# Mutating a nanobody against a STAS domain-containing protein

The target is a STAS domain-containing protein from Bacillota: MMKINVCNLDRFFQVVNSCEHPVKLVVSETSAEDLRGNVFVQNLLKDMQDGFTELNIETENSVDAMSLLRFMMEDGKNPEGCKDASLVTAA

The starting binder is a nanobody, numbered sequentially along its chain: QVQLVESGGGLVQAGGSLRLSCAASGFTSSVYRMAWYRQAPGKEREWVAAIINAIPKPKYADSVKGRFTISRDNAKNTVYLQMNSLKPEDTAVYYCYVEAYGEYWGQGTQVTVSA

Predicted starting complex, target first:
């Protein structure tokens, strides 16, 4: 389990989507959501972005965990890329 | 069935405060967004504030930053909008909105700010 601060959400989800095991966003002590290929949740997070996004991530696979840690190290080197998303008026 | 019940609107003098509530039920998504929108007569509906249940950081429209605060009570599936330092231009019908594999709107509650 890891708490991460993500700047480049698009690249983060590319890494997540390439993982072979669940990469879960922890919602509560009893609820978590696999982010892989979850376009709805991924878009919600991107639409709310205001600088770094803090996520609680759970993974049981060490290879996937290392991929996420490598992303975090590279993402933290370029903080100027953190963007604010604009919320679009719903229909 | 999804239900959104808004309350807390009313008439207030400029500089005053109101607190809106929206109780939500009937949706089953584990991750969802709750938001407030508003619509003044003759204008398009505009976004005001939003929060996702999976992250702590809310987001605000520039016109309300520092004056309005969105918060939630997860045990009650309720979102609040604390509106301070109200101005006549805040006069509008305020709508609760939920995005949870679909879009759901409340009936609206009128907020009127007199000079």

All structures and effects described here are computed predictions, not experimental measurements.

## Y97D

Binder residue Y97, at the base of CDR3, makes no lasting contact with the target. Replacing it with aspartate is predicted to hurt binding severely. The mutant cannot be placed reliably on the target. Lost contacts do not explain this, but the ring may support the binder's own structure.

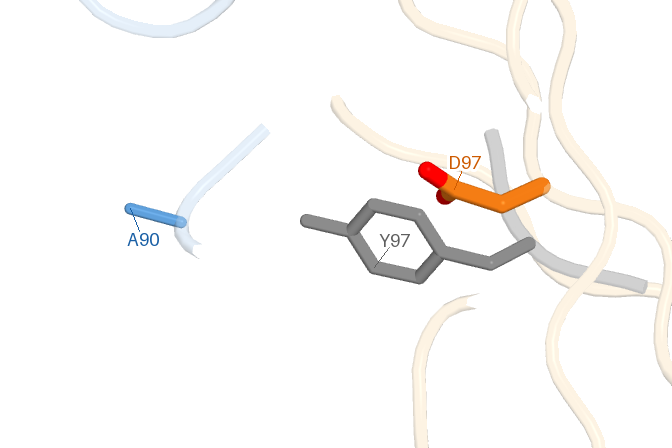
Y97D near target A90, with the old side chain in gray, the new one in orange and the target in blue. Here and below, any dashes link polar atoms that lie close in one sampled model; the text counts only contacts that most of the models share.

## Y101V

In CDR3, Y101 rests against target F40. The binder bearing Y101V is predicted to stick far worse than the running best. No dependable pose emerges, plausibly because a short, branched valine cannot replace the meeting of two aromatic rings.

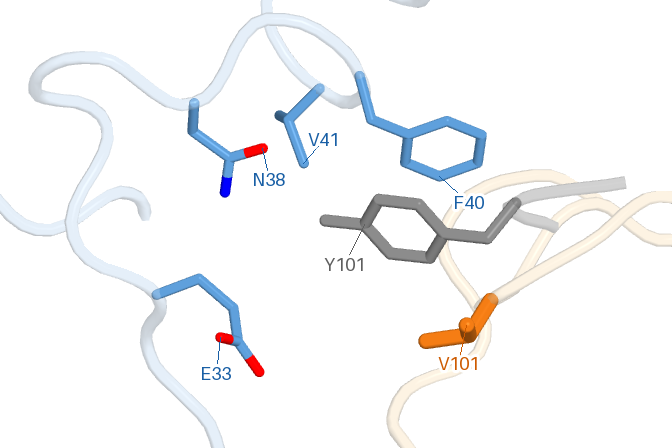
Y101V with target E33, N38, F40 and V41.

## A54D

A54 in CDR2 lies against target L25 and V27. With A54D, the modelled hold on the target loosens sharply, and the binder's position becomes uncertain. A likely reason is that aspartate would have to shed water to sit beside these nonpolar strand residues.

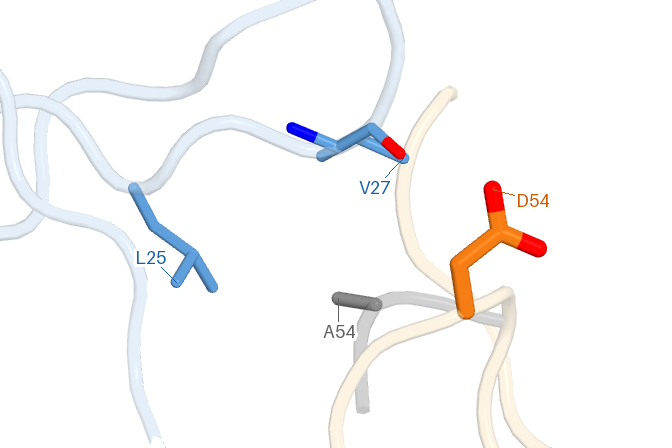
A54D, overlaid on the earlier design's pose, with target L25 and V27.

## Y32P

Y32 in CDR1 only grazes target L44. Predicted binding by the Y32P variant trails the running best by a wide margin, with no trustworthy pose. So faint a contact hardly accounts for that, and the tyrosine may instead help shape the loop.

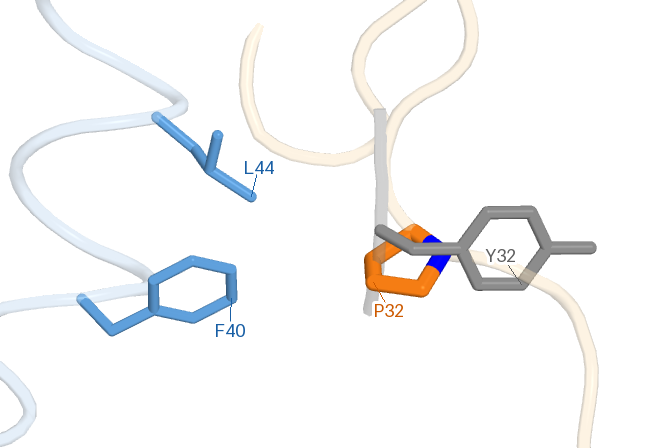
Y32P, overlaid on the earlier design's pose, with target F40 and L44.

## I52T, Y101F and E103K

I52 in CDR2 meets the target's helical residues L44, L45 and M48. In CDR3, Y101 touches target F40, while E103 has no steady partner. After these mutations, the binder is expected to hold on about as tightly as the running best, and they are not kept.

T52 retains target L44 and M48 but loses L45, F101 stays against F40, and K103 brushes A90. Framework hydrogen bonds form with target V88 and T89 as some loop contacts disappear, so gains and losses may cancel.

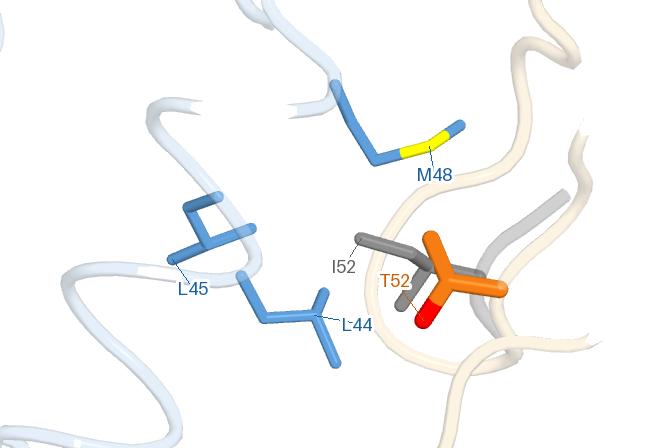
I52T with target L44, L45 and M48.

## S30I

S30 in CDR1 forms a hydrogen bond with target E33. Exchanging it for isoleucine helps predicted binding, and this mutant becomes the running best.

I30 spreads across target V27, S31, A32 and E33, and covering this strand surface probably explains the gain. Target E33 also finds new hydrogen-bond partners in the binder's Y101 and V31 backbone. A polar contact can be worth trading when neighbors can take it over.

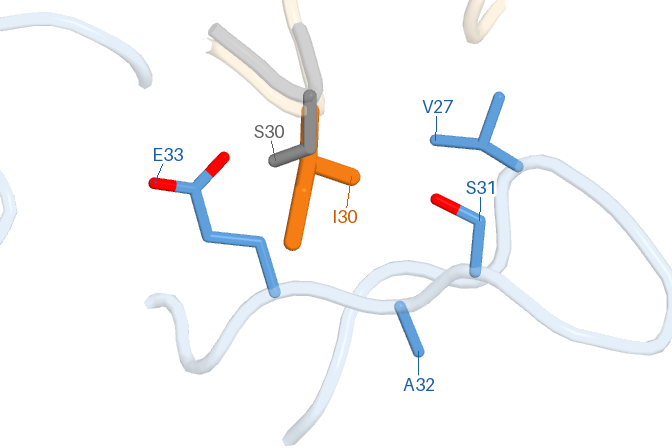
S30I with target V27, S31, A32 and E33.

## R33K and I51T

R33 in CDR1 leans on target L44 and M48, while I51 in CDR2 skims M48. The binder bearing R33K and I51T is predicted to stick better than the running best, and both mutations carry forward.

K33 keeps only M48, which T51 still skims. Binder N53, I55 and P56 gain contacts with target V27, M48 and E54, respectively, while contacts with target A85 and L87 fall away. CDR2 may be seated better, though neither mutation can be credited alone.

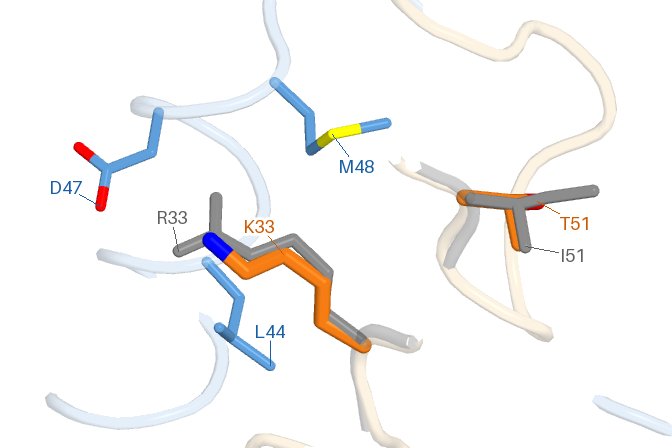
R33K and I51T with target L44, D47 and M48.

## K59R and Y101F

K59 in CDR2 touches target M48 and hydrogen-bonds to the backbone of D47. Binder Y101 contacts target F40 and hydrogen-bonds to E33 and N38. With K59R and Y101F, the computed hold is essentially unchanged, and neither is retained.

R59 lies against target M48 and D50 without the backbone bond. F101 keeps F40 but has no hydroxyl for hydrogen bonding. The ring seems to matter more than the hydroxyl, although R59 could be masking a loss.

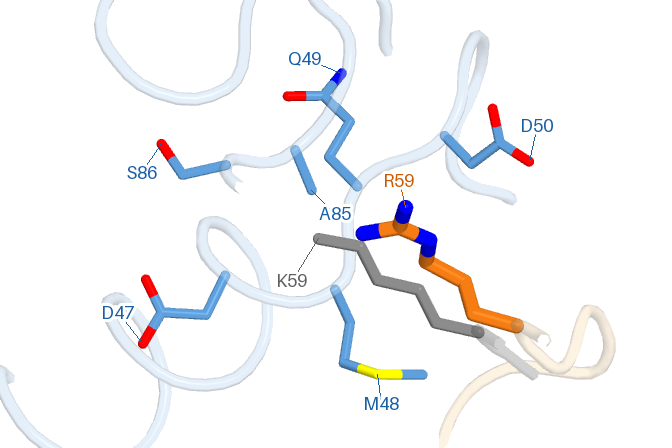
K59R with target D47, M48, Q49, D50, A85 and S86.

## I30R

Binder I30 covers target V27, S31, A32 and E33. Predicted binding by the I30R variant falls behind the running best. R30 forms a salt bridge with E33 but leaves the rest of the patch, and the binder's V31 backbone loses its bond to E33. An exposed charge pair apparently cannot repay the lost packing.

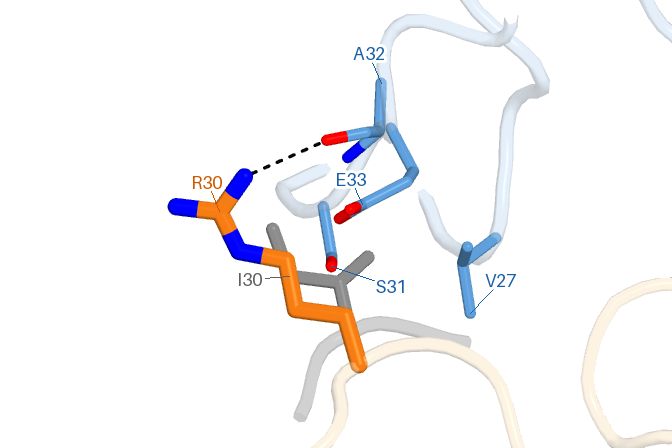
I30R with target V27, S31, A32 and E33.

## I52L, E99K and Y101H

Binder I52 sits against target L44, L45 and M48, and E99 in CDR3 against target F40 and L44. Binder Y101 touches F40 and bonds to target E33 and N38. After I52L, E99K and Y101H, the binder is predicted to hold on more tightly, making this the running best.

L52 and K99 keep their predecessors' partners, H101 keeps only F40, and binder I55 gains target T53. The contacts offer no clear explanation. Swapping a negative charge for a positive one may suit this acidic target, but that effect is not isolated.

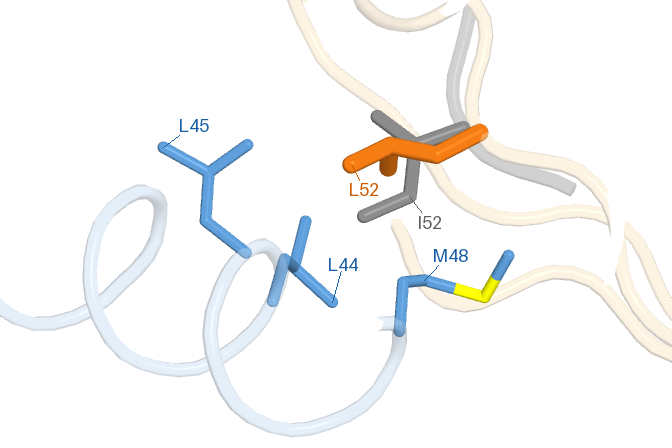
I52L with target L44, L45 and M48.

## L52P

Binder L52 nestles against target L44, L45 and M48. Proline here is predicted to hurt binding badly, leaving no reliable pose. It probably both uncovers the hydrophobic helix face and constrains the CDR2 backbone.

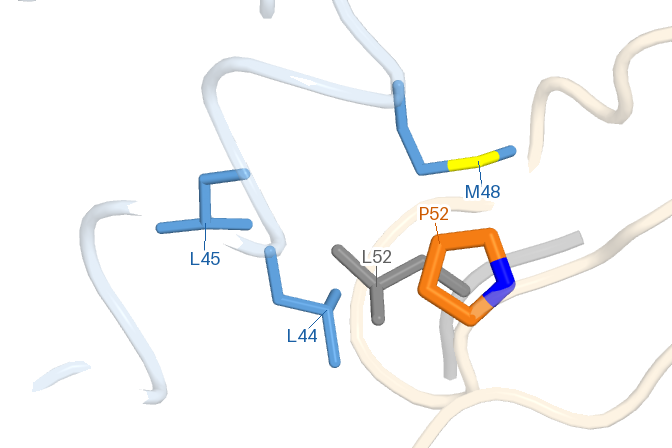
L52P with target L44, L45 and M48.

## N53Q

N53 in CDR2 touches target V27. The binder bearing N53Q is expected to stick far worse than the running best. Q53 still reaches V27, and binder I30 loses target E33, which seems too little to explain the drop. Perhaps even one extra methylene disturbs the loop's fit.

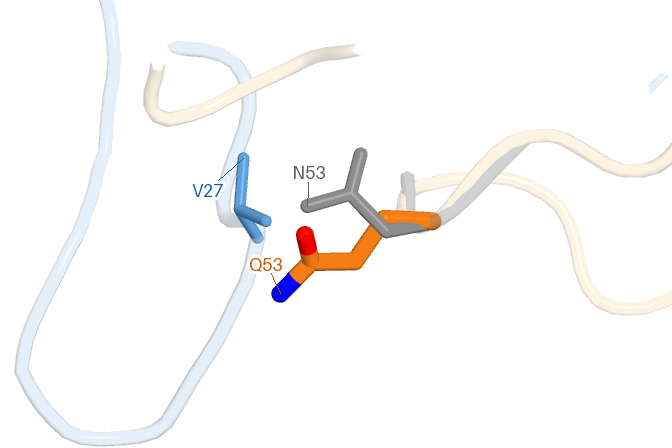
N53Q with target V27.

## Y32H, L52I and K99Y

Binder Y32 grazes target L44, L52 meets target L44, L45 and M48, and K99 lies along target F40 and L44. With Y32H, L52I and K99Y, the modelled hold loosens greatly.

H32 and Y99 keep the same partners, while I52 loses L45. These modest shifts do not explain the result, and this mutant alone cannot show which mutation is responsible.

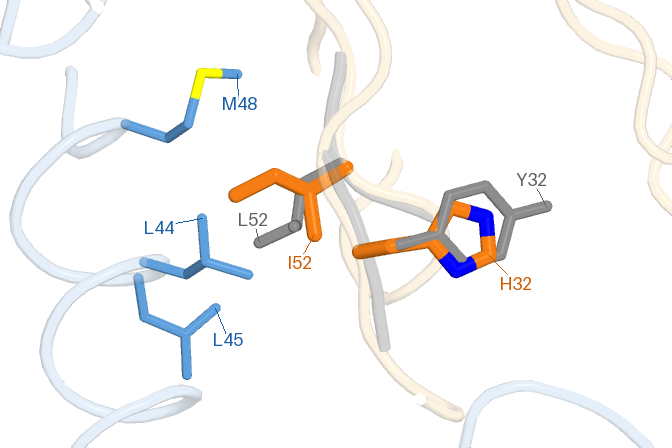
L52I and Y32H with target L44, L45 and M48.

## I30V, I55L and A100G

Binder I30 spans target V27, S31, A32 and E33. I55 in CDR2 touches target M48 and T53, and A100 in CDR3 brushes target F40. Predicted binding by the combined variant trails the running best.

V30 reaches only E33, L55 adds target L45, and G100 stays marginal. Binder K57 also loses its salt bridge, backbone hydrogen bond and packing with target D50. Either the smaller footprint at position 30 or the loss at D50 could contribute.

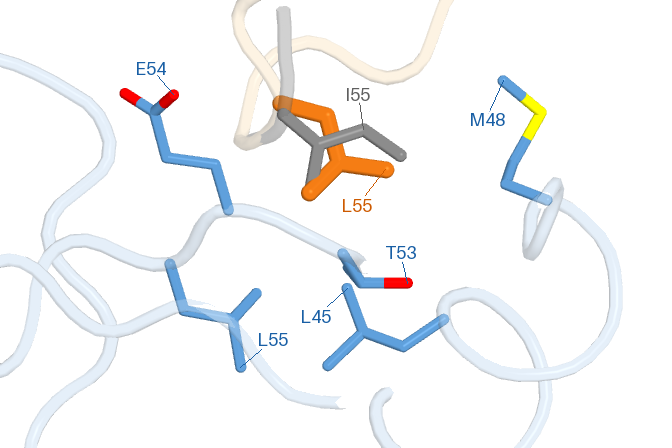
I55L with target L45, M48, T53, E54 and L55.

## T51Y, A54W and A100F

Binder T51 and A100 lightly touch target M48 and F40, respectively, and A54 rests on target L25. After T51Y, A54W and A100F, the binder is predicted to hold on far more loosely than the running best. The model finds no convincing arrangement. Large rings replacing small side chains probably crowd the interface or the loops, though no single culprit can be named.

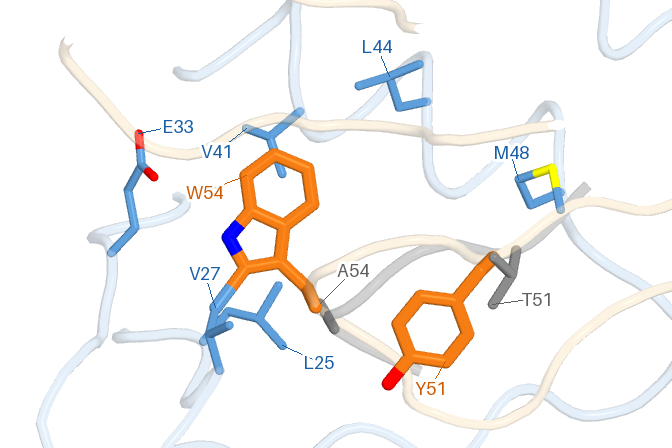
A54W and T51Y with target L25, V27, E33, V41, L44 and M48.

## N53R and P56I

In CDR2, N53 contacts target V27 and P56 contacts target E54. Together, N53R and P56I hurt predicted binding heavily, and the pose is unresolved. Arginine may be too long, as glutamine seemed to be, and removing proline may also slacken the loop.

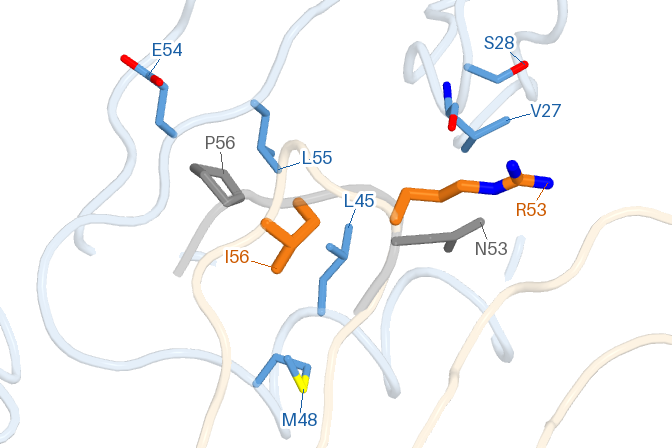
N53R and P56I with target V27, S28, L45, M48, E54 and L55.

## N53Y

Here the mutation falls only on binder N53, beside target V27. The binder bearing N53Y is predicted to stick much worse than the running best, and it has no credible pose. Every replacement tried here is larger than asparagine, which suggests either little room or a loop shape that depends on it.

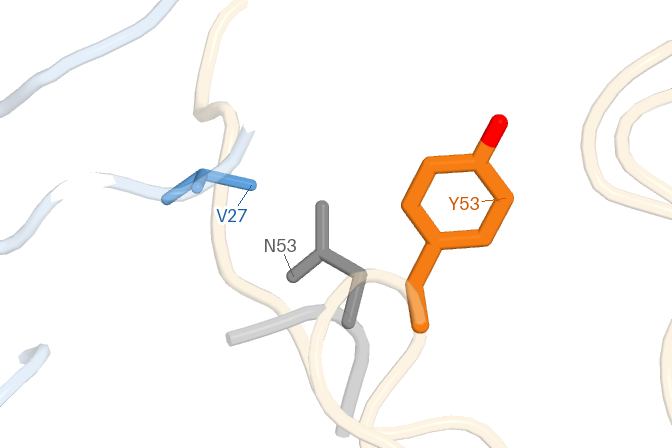
N53Y with target V27.

## L52I

Binder L52 contacts target L44, L45 and M48. With L52I alone, the predicted hold is about the same, and leucine stays.

I52 reaches the same partners, so the helix face appears to accept either isomer. This suggests that the earlier gain with I52L owed more to E99K, Y101H or both. Likewise, the drop that accompanied L52I probably came from Y32H, K99Y or their combination.

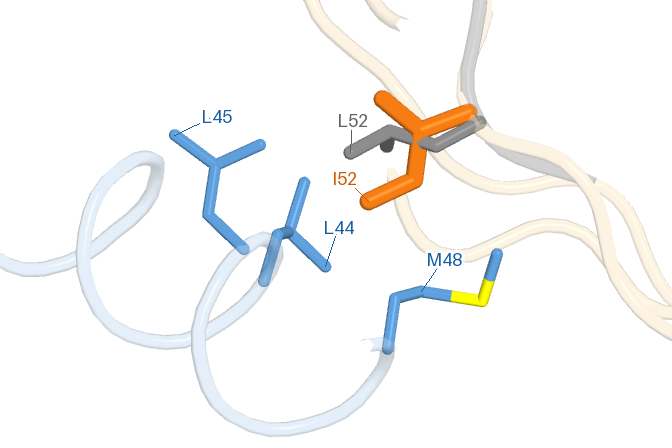
L52I with target L44, L45 and M48.

## Y32D

Binder Y32 has only a glancing contact with target L44. Computed binding by the Y32D variant falls far short of the running best, with no dependable placement. Taken with the proline and histidine mutants, this suggests that tyrosine supports the binder's own loops.

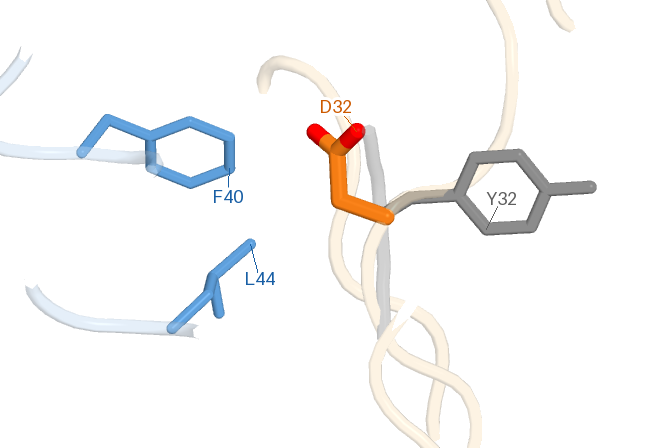
Y32D, overlaid on the earlier design's pose, with target F40 and L44.

## What this target wants from a binder

The best design overall carries S30I, R33K, I51T, I52L, E99K and Y101H. It has a confidently modelled interface and is predicted to bind far better than the starting nanobody.

Its sequence is: QVQLVESGGGLVQAGGSLRLSCAASGFTSIVYKMAWYRQAPGKEREWVAATLNAIPKPKYADSVKGRFTISRDNAKNTVYLQMNSLKPEDTAVYYCYVKAHGEYWGQGTQVTVSA

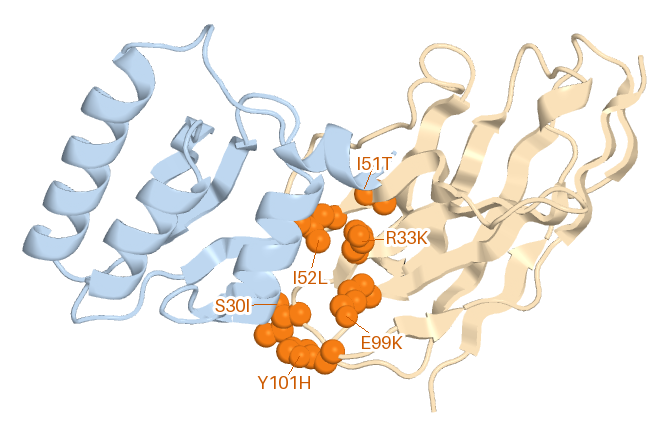
The final complex, with the target pale blue, the binder pale orange and side chains that differ from the start as orange spheres.

The predictions favor covering the target's hydrophobic helix face. Leucine or isoleucine at binder position 52 meets target L44, L45 and M48, and binder K33, A50, I55 and K59 gather around M48. Target F40 appears to want an aromatic ring at position 101, with binder K99 alongside.

On the target's strands, the predictions favor isoleucine at binder position 30, with compact N53 and A54 against target V27 and L25. At the polar edge, binder K57 pairs with target D50, and K59 bonds to the backbones of target D47 and S86, although arginine seems tolerable at 59.

The predictions argue against arginine at binder position 30, proline at 52, larger residues at 53, aspartate at 54, valine at 101 and adding several bulky rings at once. They also favor keeping binder Y32 and Y97, a reminder that a residue with little or no target contact may still be hard to replace.